# Antibody Fv variants against a Bacillota ubiquitin-like domain

The target is a ubiquitin-like domain-containing protein from Bacillota.

Target sequence (residues cited without a prefix): MDYIMITLQTADGRQADLKVPAFVPVGDLLDMLEEALQLRKGPQTRLQAEPLGRILQSAKTLGEQGVCHGALLTVIS

Starting Fv (heavy chain H: and light chain L:, each numbered sequentially): VH: QVQLVQSGAEVKKPGASVKVSCKAFGYTSISGIIHWVRQAPGQGLEWVGWILPSTGATNYAQKFQGRVTMTRDTSISTAYMELSRLRSDDTAVYYCARSNLILPPNPTDWYWGQGTMVTVSS VL: DIQMTQSPSSVSASVGDRVTIACRASQSISNDLNWYQQRPGKAPQLLIYAGTRLLSGVPSRFSGSGSGTDFTLTINSLQPEDFATYYCQQEYSFPLTFGGGTKLEIK

A model of the two together, with the target as the first chain:
């Protein structure tokens, strides 16, 4: 699976439906999202996944952590 | 503003190898996928493959499997494409291009290097 | 692999004309289609992404339409700078594939 469909919720209140790569580590995904959406992030920025109910590990991919199509990903500090 | 600068033109004999470099400049350099795309003189665009610089993971078009190797050196924000056992029909301009793979794309997606002419002649 | 068939392969037109270029995918690619313009000796430049969305700074005379398998690039009121080669490219799945190109020449 190359891509998954997700809804992203940013810290500044933006919400976007995106198609994102499932095969890159979350740390790389955050860098891509920072550029694509001009969001601000720091070294402690993480993604929380619903309905999974987890804060995702930056060294692992969305696929490795069981994030499915239709997930809500929330940017947290 | 991401900028991709490629190594200079190469002239090679059949059977040789060529290694083309692609150096990224700018804060977000090398943070997405680096693609390699070639274009023979007067012909269309042909995707060779990609590398994810952070992990070194690669994906090659089947036509090039076994002849192409993509590597990177993250300390100098540089990606490489090496093509071996060169033939005259490998004569082309080789481009690197960066994309962040977020769809829909944004204005900073799909930045292209200037191209590297590789001429293979006997 | 997803084959991208682009037509016509070339077209001759005059400044002020309307030109339509077609691109067909061998299977549905949703709306994951890019259009590029390439001038001789230069790298391709992205014009349209997601089938229909103009990149910032691209003139409004360019438009994209379609989804699924059939896509169209339209250039209204051609300008001298529009004479170039145009490529479609799917971004739905790897390997990425391009149409064969359409060379737009001045009549």
């Amino acid at each position: 699976m190359d891509y998954i469909m997700i809804t992203l919720q940013t810290a500044d209140g933006r919400q976007a439906d995106l198609k994102v790569p499932a095969f890159v580590p979350v740390g790389d995904l955050l860098d891509m999202l920072e550029e694509a959406l001009q969001l601000r992030k720091g070294p402690q920025t993480r993604l929380q996944a619903e309905p999974l109910g987890r804060i995702l590990q930056s060294a692992k991919t969305l696929g490795e952590q069981g994030v499915c199509h239709g997930a809500l990903l929330t940017v947290i500090s | 503003q991401v900028q991709l600068v490629q190594s200079g033109a190469e002239v090679k004999k059949p059977g040789a190898s060529v290694k083309v470099s692609c150096k990224a400049f700018g804060y977000t350099s090398i943070s997405g996928i680096i693609h390699w795309v070639r274009q023979a003189p007067g012909q269309g665009l042909e995707w060779v493959g990609w590398i994810l610089p952070s992990t070194g993971a690669t994906n090659y078009a089947q036509k090039f499997q076994g002849r192409v190797t993509m590597t990177r050196d993250t300390s100098i924000s540089t990606a490489y494409m090496e093509l071996s056992r060169l033939r005259s029909d490998d004569t082309a301009v080789y481009y690197c291009a960066r994309s962040n793979l977020i769809l829909p794309p944004n204005p900073t997606d799909w930045y292209w290097g200037q191209g590297t002419m590789v001429t293979v002649s006997s | 692999d997803i084959q991208m068939t682009q037509s016509p392969s070339s077209v001759s037109a005059s400044v002020g004309d309307r030109v339509t270029i077609a691109c067909r995918a061998s299977q549905s690619i949703s709306n994951d289609l890019n259009w590029y313009q390439q001038r001789p000796g230069k790298a391709p430049q992205l014009l349209i992404y997601a089938g229909t969305r103009l990149l910032s700074g691209v003139p409004s005379r360019f438009s994209g339409s379609g989804s699924g398998t059939d896509f169209t690039l339209t250039i209204n009121s051609l300008q001298p700078e529009d004479f170039a080669t145009y490529y479609c490219q799917q971004e739905y799945s790897f390997p990425l594939t391009f149409g064969g190109g359409t060379k737009l020449e001045i009549k």

All structures and binding outcomes here are computational predictions, not measurements.

## Step 1: H:L103T and L:Y92W

With H:L103T in CDR-H3 and L:Y92W in CDR-L3, computed binding goes up from the starting design. Threonine gives up the leucine's packing against target K19 but keeps the backbone-to-backbone hydrogen bond. L:Y92 only grazes Y3 and K19, whereas the larger tryptophan rests against M5 and H69.

Elsewhere, CDR-H2 loses contacts with V24, P25 and D28, while H:S29 gains a hydrogen bond to E35 and H:I30 settles against D31 and M32. Neither edit can be credited alone, and both enter the current lead.

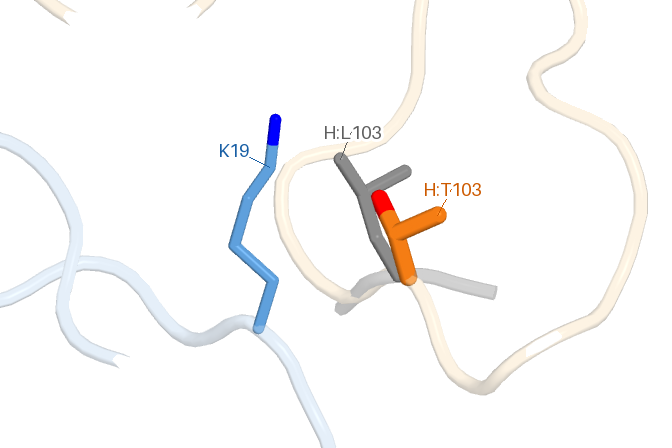
H:L103T beside K19, with the old side chain in gray, the new one in orange and the target in blue. Dashes in these pictures mark polar contacts in a single prediction; the discussion ignores those that don't recur across predictions.

## Step 2: H:P104Q and L:E91S

Computed binding goes down when H:P104Q in CDR-H3 is paired with L:E91S in CDR-L3. The proline lies against target strand residue L18, which glutamine hardly reaches, and serine lacks the backbone hydrogen bond that links L:E91 to K19. The pose shifts, trading CDR-H1 contacts for the earlier CDR-H2 ones. A looser hold on this strand may explain the decline. Neither edit is kept.

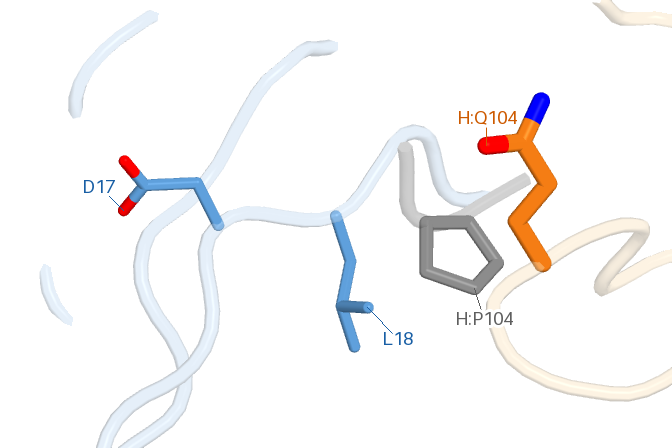
H:P104Q with target residues D17 and L18.

## Step 3: H:I30A

H:I30A shortens a CDR-H1 side chain, and computed binding goes down. Like isoleucine, alanine contacts D31 and M32 and has a backbone hydrogen bond to E35. H:I102 even adds packing with V20 and A36, so the contacts do not explain the loss. Alanine may simply bury less of the target helix. The current lead retains H:I30.

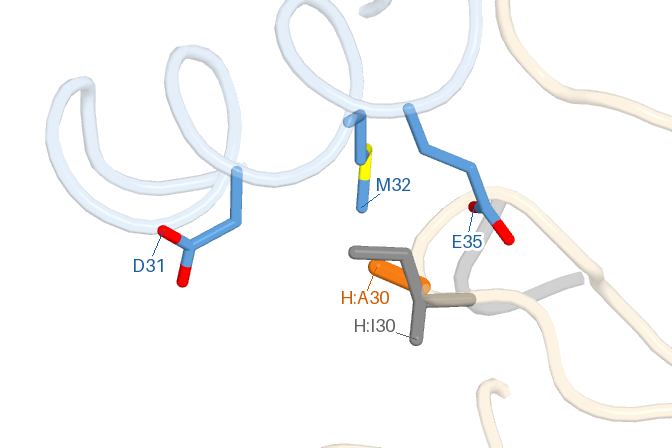
H:I30A with target residues D31, M32 and E35.

## Step 4: H:L101F and H:P104R

The CDR-H3 edits H:L101F and H:P104R send computed binding sharply down. H:L101 nestles among Y3, P21, F23 and M32, a largely nonpolar patch well suited to leucine. Phenylalanine loses M32 from that set, while arginine still meets L18 as the proline does. The pose again moves toward CDR-H2 contacts at the expense of CDR-H1. The ring may fit poorly, or the loop may miss the stiffness of proline. Both edits are dropped.

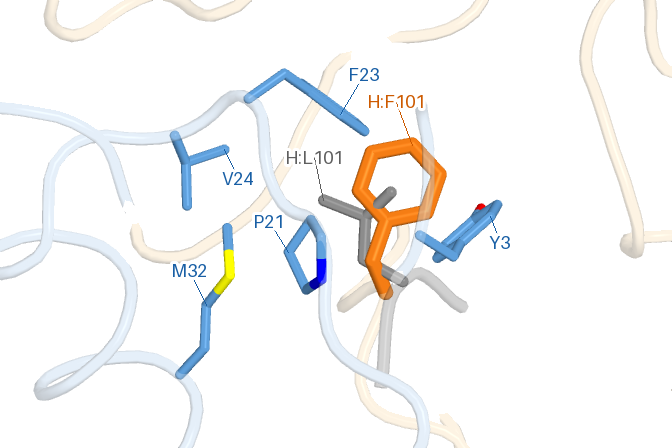
H:L101F among target residues Y3, P21, F23, V24 and M32.

## Step 5: H:L52G

After H:L52G in CDR-H2, computed binding goes down. The leucine only brushes V24 and M32, and glycine has just a faint contact with D28, but the pose changes. H:S31 takes over from H:S29 in bonding to E35, H:S54 engages D28, and H:I30 loses its M32 packing and its backbone bond to E35. Leucine plausibly helps position the neighbouring loops despite its light contact, and it stays in the current lead.

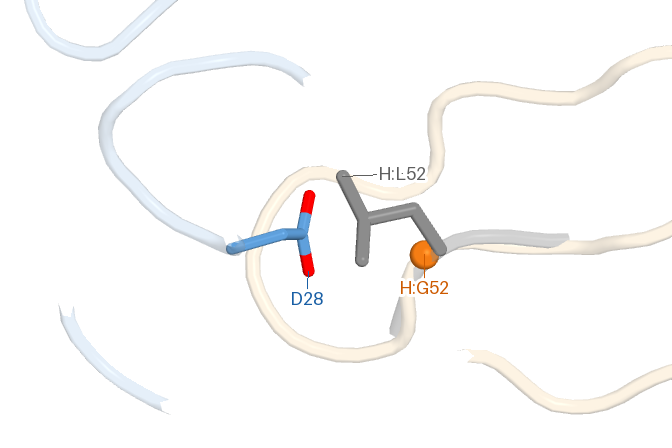
H:L52G near target D28, with the old binder overlaid on the new pose.

## Step 6: H:L101V and H:I102F

This step combines H:L101V and H:I102F, and computed binding goes down steeply. Valine leaves Y3, P21 and F23 to sit against V20, M32 and L33, roughly where H:I102 lies in the current lead. Phenylalanine moves to K19, packing there and pairing with its backbone.

CDR-H3 thus appears to slip along the target. H:R98 gains a salt bridge to E35 and some CDR-H2 contacts return, but H:S29 and H:I30 lose contacts on the helix. Shape probably matters here as well as hydrophobicity. The pair is set aside.

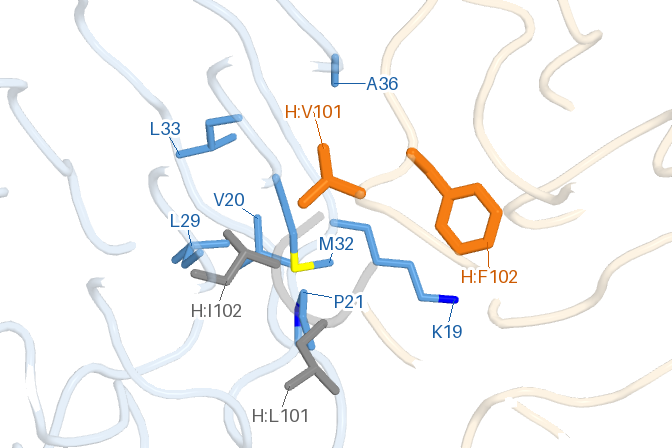
H:L101V and H:I102F near target K19, V20, M32 and L33, with the old binder overlaid on the new pose.

## Step 7: H:S54Y

H:S54Y places an aromatic ring in CDR-H2, and computed binding goes up strongly. Serine merely skims M32, whereas tyrosine lies against D31 and hydrogen-bonds to it. A long side chain with a flat face and a polar tip seems to suit this acidic part of the helix.

H:L52 now meets M32, L:E91 meets Y3, and L:W92 exchanges M5 for M1. Packing is lost between L:D32 and K19 and between L:F94 and Y3. This variant becomes the current lead.

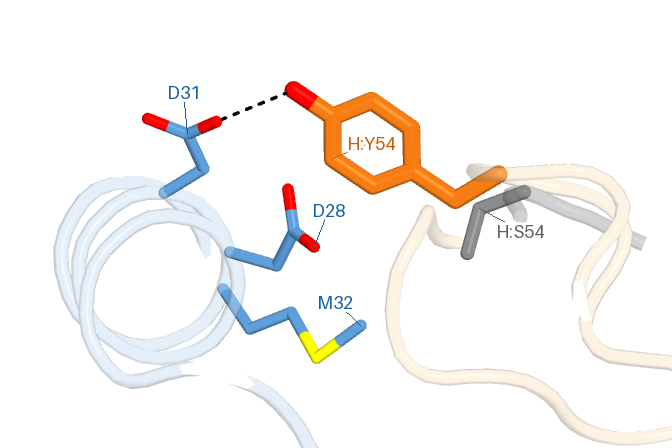
H:S54Y with target residues D28, D31 and M32.

## Step 8: H:Y54K and H:P104R

Computed binding goes down with H:Y54K and H:P104R. Lysine replaces the tyrosine's hydrogen bond with salt bridges to D28 and D31 and lies along both, and arginine maintains the L18 contact. Light-chain contacts rearrange, while H:I33 loses F23 and H:P105 loses A36. Surface salt bridges often repay little of the cost of shedding water, which may apply here, although the proline's removal could also be responsible. The current lead is unchanged.

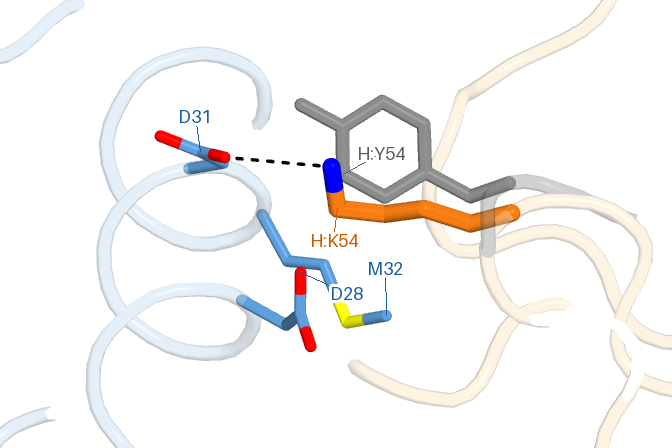
H:Y54K with target residues D28, D31 and M32.

## Step 9: H:I30Y

On its own, H:I30Y takes computed binding far down. Isoleucine spans D31, M32 and E35, with a backbone hydrogen bond to E35, and tyrosine preserves only the E35 packing. The effect reaches CDR-H3, where H:P104 loses L18 and H:P105 loses A36. The ring is probably too bulky to let CDR-H1 lie close to the helix, and the edit is discarded.

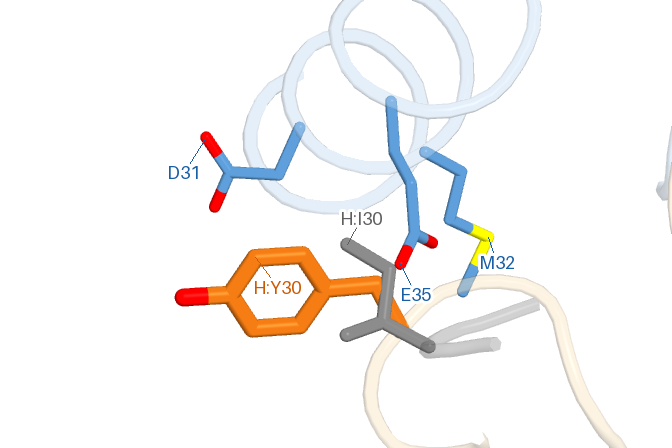
H:I30Y with target residues D31, M32 and E35.

## Step 10: H:I30H and L:F94Y

When H:I30H accompanies L:F94Y in CDR-L3, computed binding goes down by a wide margin. Histidine keeps the E35 contacts but loses D31 and M32. L:Y94 preserves the phenylalanine's contacts with D2 and F23 and adds packing and a hydrogen bond to Y3. Among other changes, H:Y54 no longer packs against D31. The resemblance to step 9 points toward H:I30H as the cause, though L:F94Y is not tested alone. Neither is carried forward.

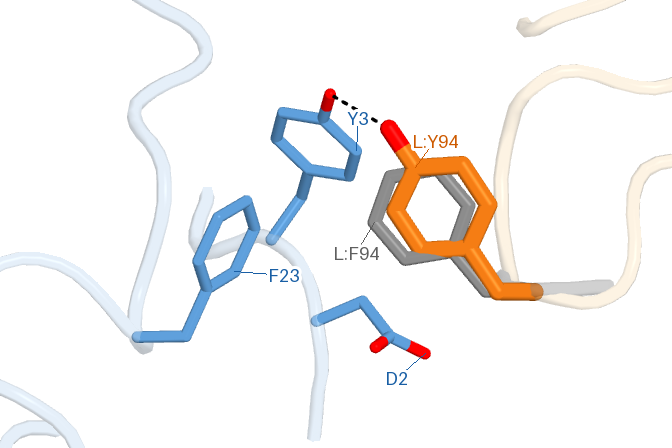
L:F94Y near target D2, Y3 and F23, with the old binder overlaid on the new pose.

## Step 11: L:S93T

L:S93T in CDR-L3 leaves computed binding about the same. Serine has only glancing contact with M1 and D2, while threonine forms a hydrogen bond to D2. A bond so near the target's N-terminus may gain little over bonding with water. The current lead keeps serine.

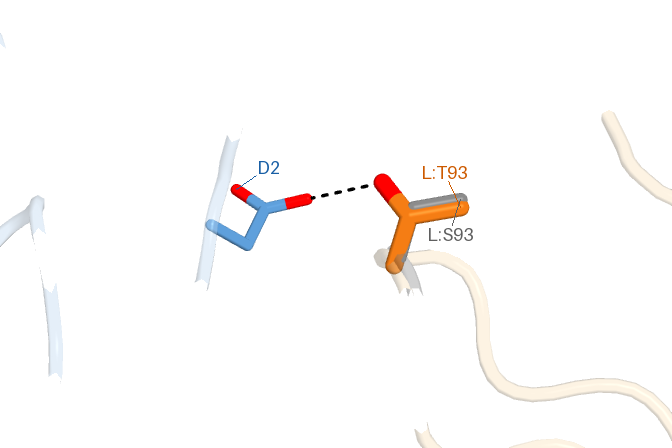
L:S93T near target D2, with the old binder overlaid on the new pose.

## Step 12: H:S99P

With H:S99P near the base of CDR-H3, computed binding goes down sharply. The serine scarcely reaches Y3, and the variant cannot be placed reliably on the target, so its contacts are unknown. Proline restricts the backbone and removes an amide hydrogen, which could distort the loop that presents H:L101 and H:I102. The edit is dropped.

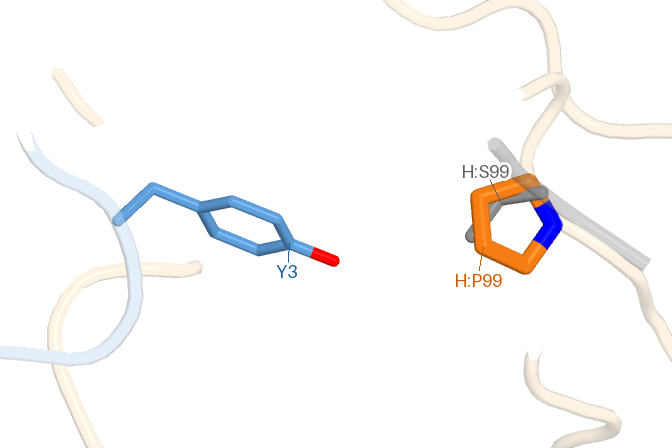
H:S99P near target Y3, with the variant overlaid on the earlier design's pose.

## Step 13: H:T108N

Computed binding holds roughly steady after H:T108N in CDR-H3. Although H:T108 bonds to E35 in the starting design, it has no persistent target contact in the current lead, and neither does asparagine. Exchanging small polar residues off the contact surface would be expected to matter little. Threonine remains.

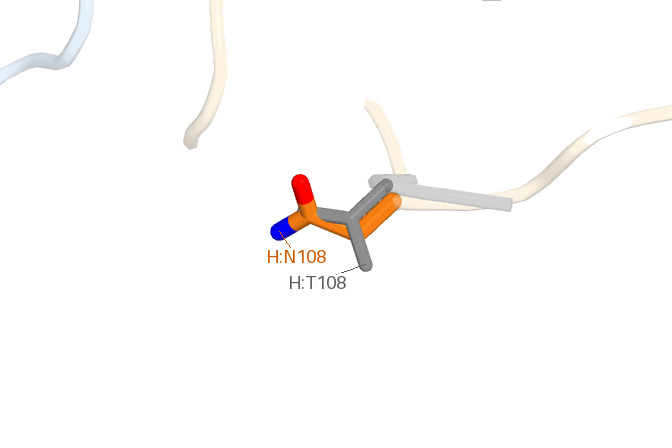
H:T108N, with no target residue near enough to be drawn.

## Step 14: H:L101W and H:P105H

Together, H:L101W and H:P105H bring computed binding far down. In the current lead, the leucine contacts Y3, P21, F23 and M32, and the proline covers A36 and L37. The variant's predicted placement is too uncertain for a comparison of contacts. Tryptophan may overfill the leucine's site, and polar histidine may be a poor match for the nonpolar end of the helix. Neither edit is retained.

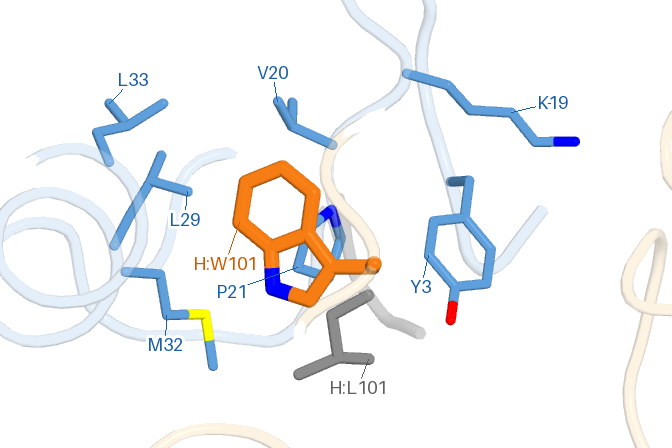
H:L101W with target residues including Y3, P21, M32 and L33.

## Step 15: H:I102L and L:S93K

H:I102L and L:S93K produce essentially no change in computed binding. Leucine keeps the isoleucine's contacts with M32 and L33 and trades L29 for V20, so an aliphatic side chain still faces nonpolar residues. Lysine only grazes D2 and forms no salt bridge. The backbone bond between H:T103 and K19 is lost, as is L:E91 packing with Y3, at no evident net cost. The current lead stands.

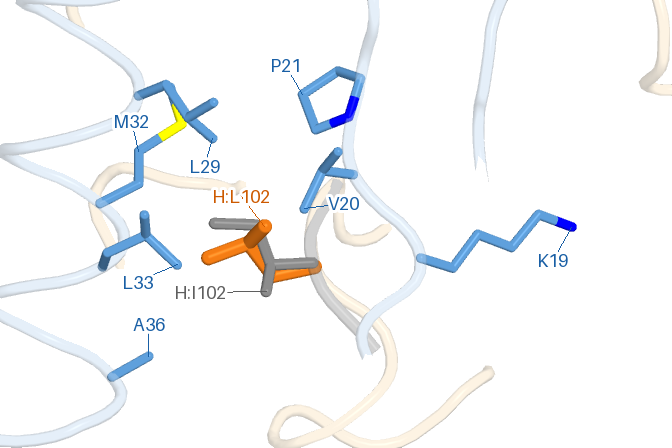
H:I102L with target residues including V20, L29, M32 and L33.

## Step 16: H:S29T and L:W92Y

Computed binding goes up with H:S29T in CDR-H1 and L:W92Y, which restores the starting tyrosine. H:S29 hardly meets E35, whereas threonine, with its extra methyl group, packs against it. L:Y92 matches the tryptophan in resting on M1 and pairing with the backbone of D2. The added E35 contact is a plausible cause, but the edits are not tested separately. Both are carried forward.

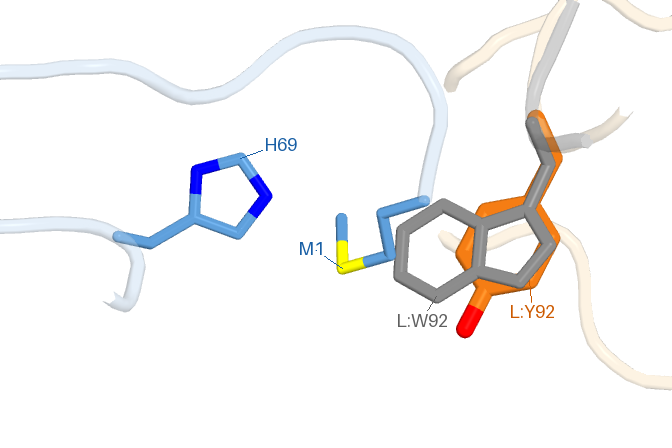
L:W92Y with target residues M1 and H69.

## The final design

The variant from step 16 is the best overall, with computed binding far above that of the start. Its net edits are H:S29T, H:S54Y and H:L103T, and its interface is predicted with confidence.

Final Fv: VH: QVQLVQSGAEVKKPGASVKVSCKAFGYTTISGIIHWVRQAPGQGLEWVGWILPYTGATNYAQKFQGRVTMTRDTSISTAYMELSRLRSDDTAVYYCARSNLITPPNPTDWYWGQGTMVTVSS VL: DIQMTQSPSSVSASVGDRVTIACRASQSISNDLNWYQQRPGKAPQLLIYAGTRLLSGVPSRFSGSGSGTDFTLTINSLQPEDFATYYCQQEYSFPLTFGGGTKLEIK

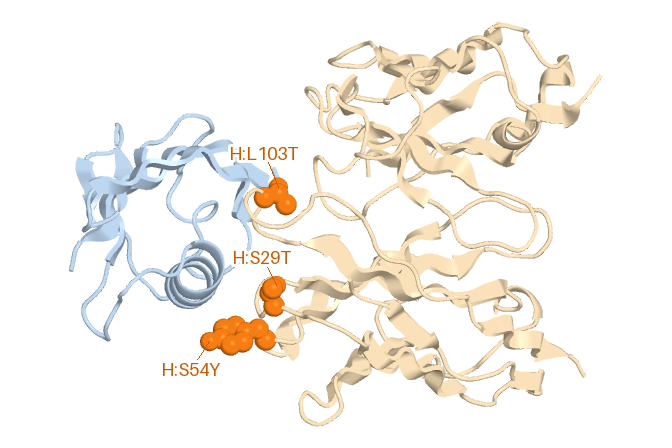
The whole final complex, with the target in pale blue, the binder in pale orange and side chains that differ from the start as orange spheres.

## What this target wants from a binder

The predictions favor medium-sized aliphatic side chains at the centre of the interface: H:L101 against target Y3, P21, F23 and M32, and H:I102 against L29, M32 and L33. Leucine appears tolerated at H:102. Beside them, H:T103 pairs with the K19 backbone, H:P104 covers L18, and H:P105 covers A36 and L37.

Along the target helix, they favor tyrosine at H:54 to pack and hydrogen-bond with D31, the only edit that raises computed binding when made alone. Isoleucine is preferred at H:30 over both alanine and tyrosine, and leucine at H:52 over glycine. H:T29 adds packing against E35. Elsewhere, H:I33, H:W50 and L:F94 surround F23, while aromatic L:Y92 and L:F94 hold the target's N-terminus through packing and backbone hydrogen bonds.

The predictions argue against rings at H:30 and proline at H:99. Computed binding also falls in every variant with an aromatic residue at H:101 or H:102, or without H:P104 or H:P105, though all of these involve paired edits. The substitutions tried at L:93 and H:108 make little apparent difference. An added hydrogen bond or salt bridge does not reliably improve predicted binding, and the favored designs keep close nonpolar packing around M32 and F23.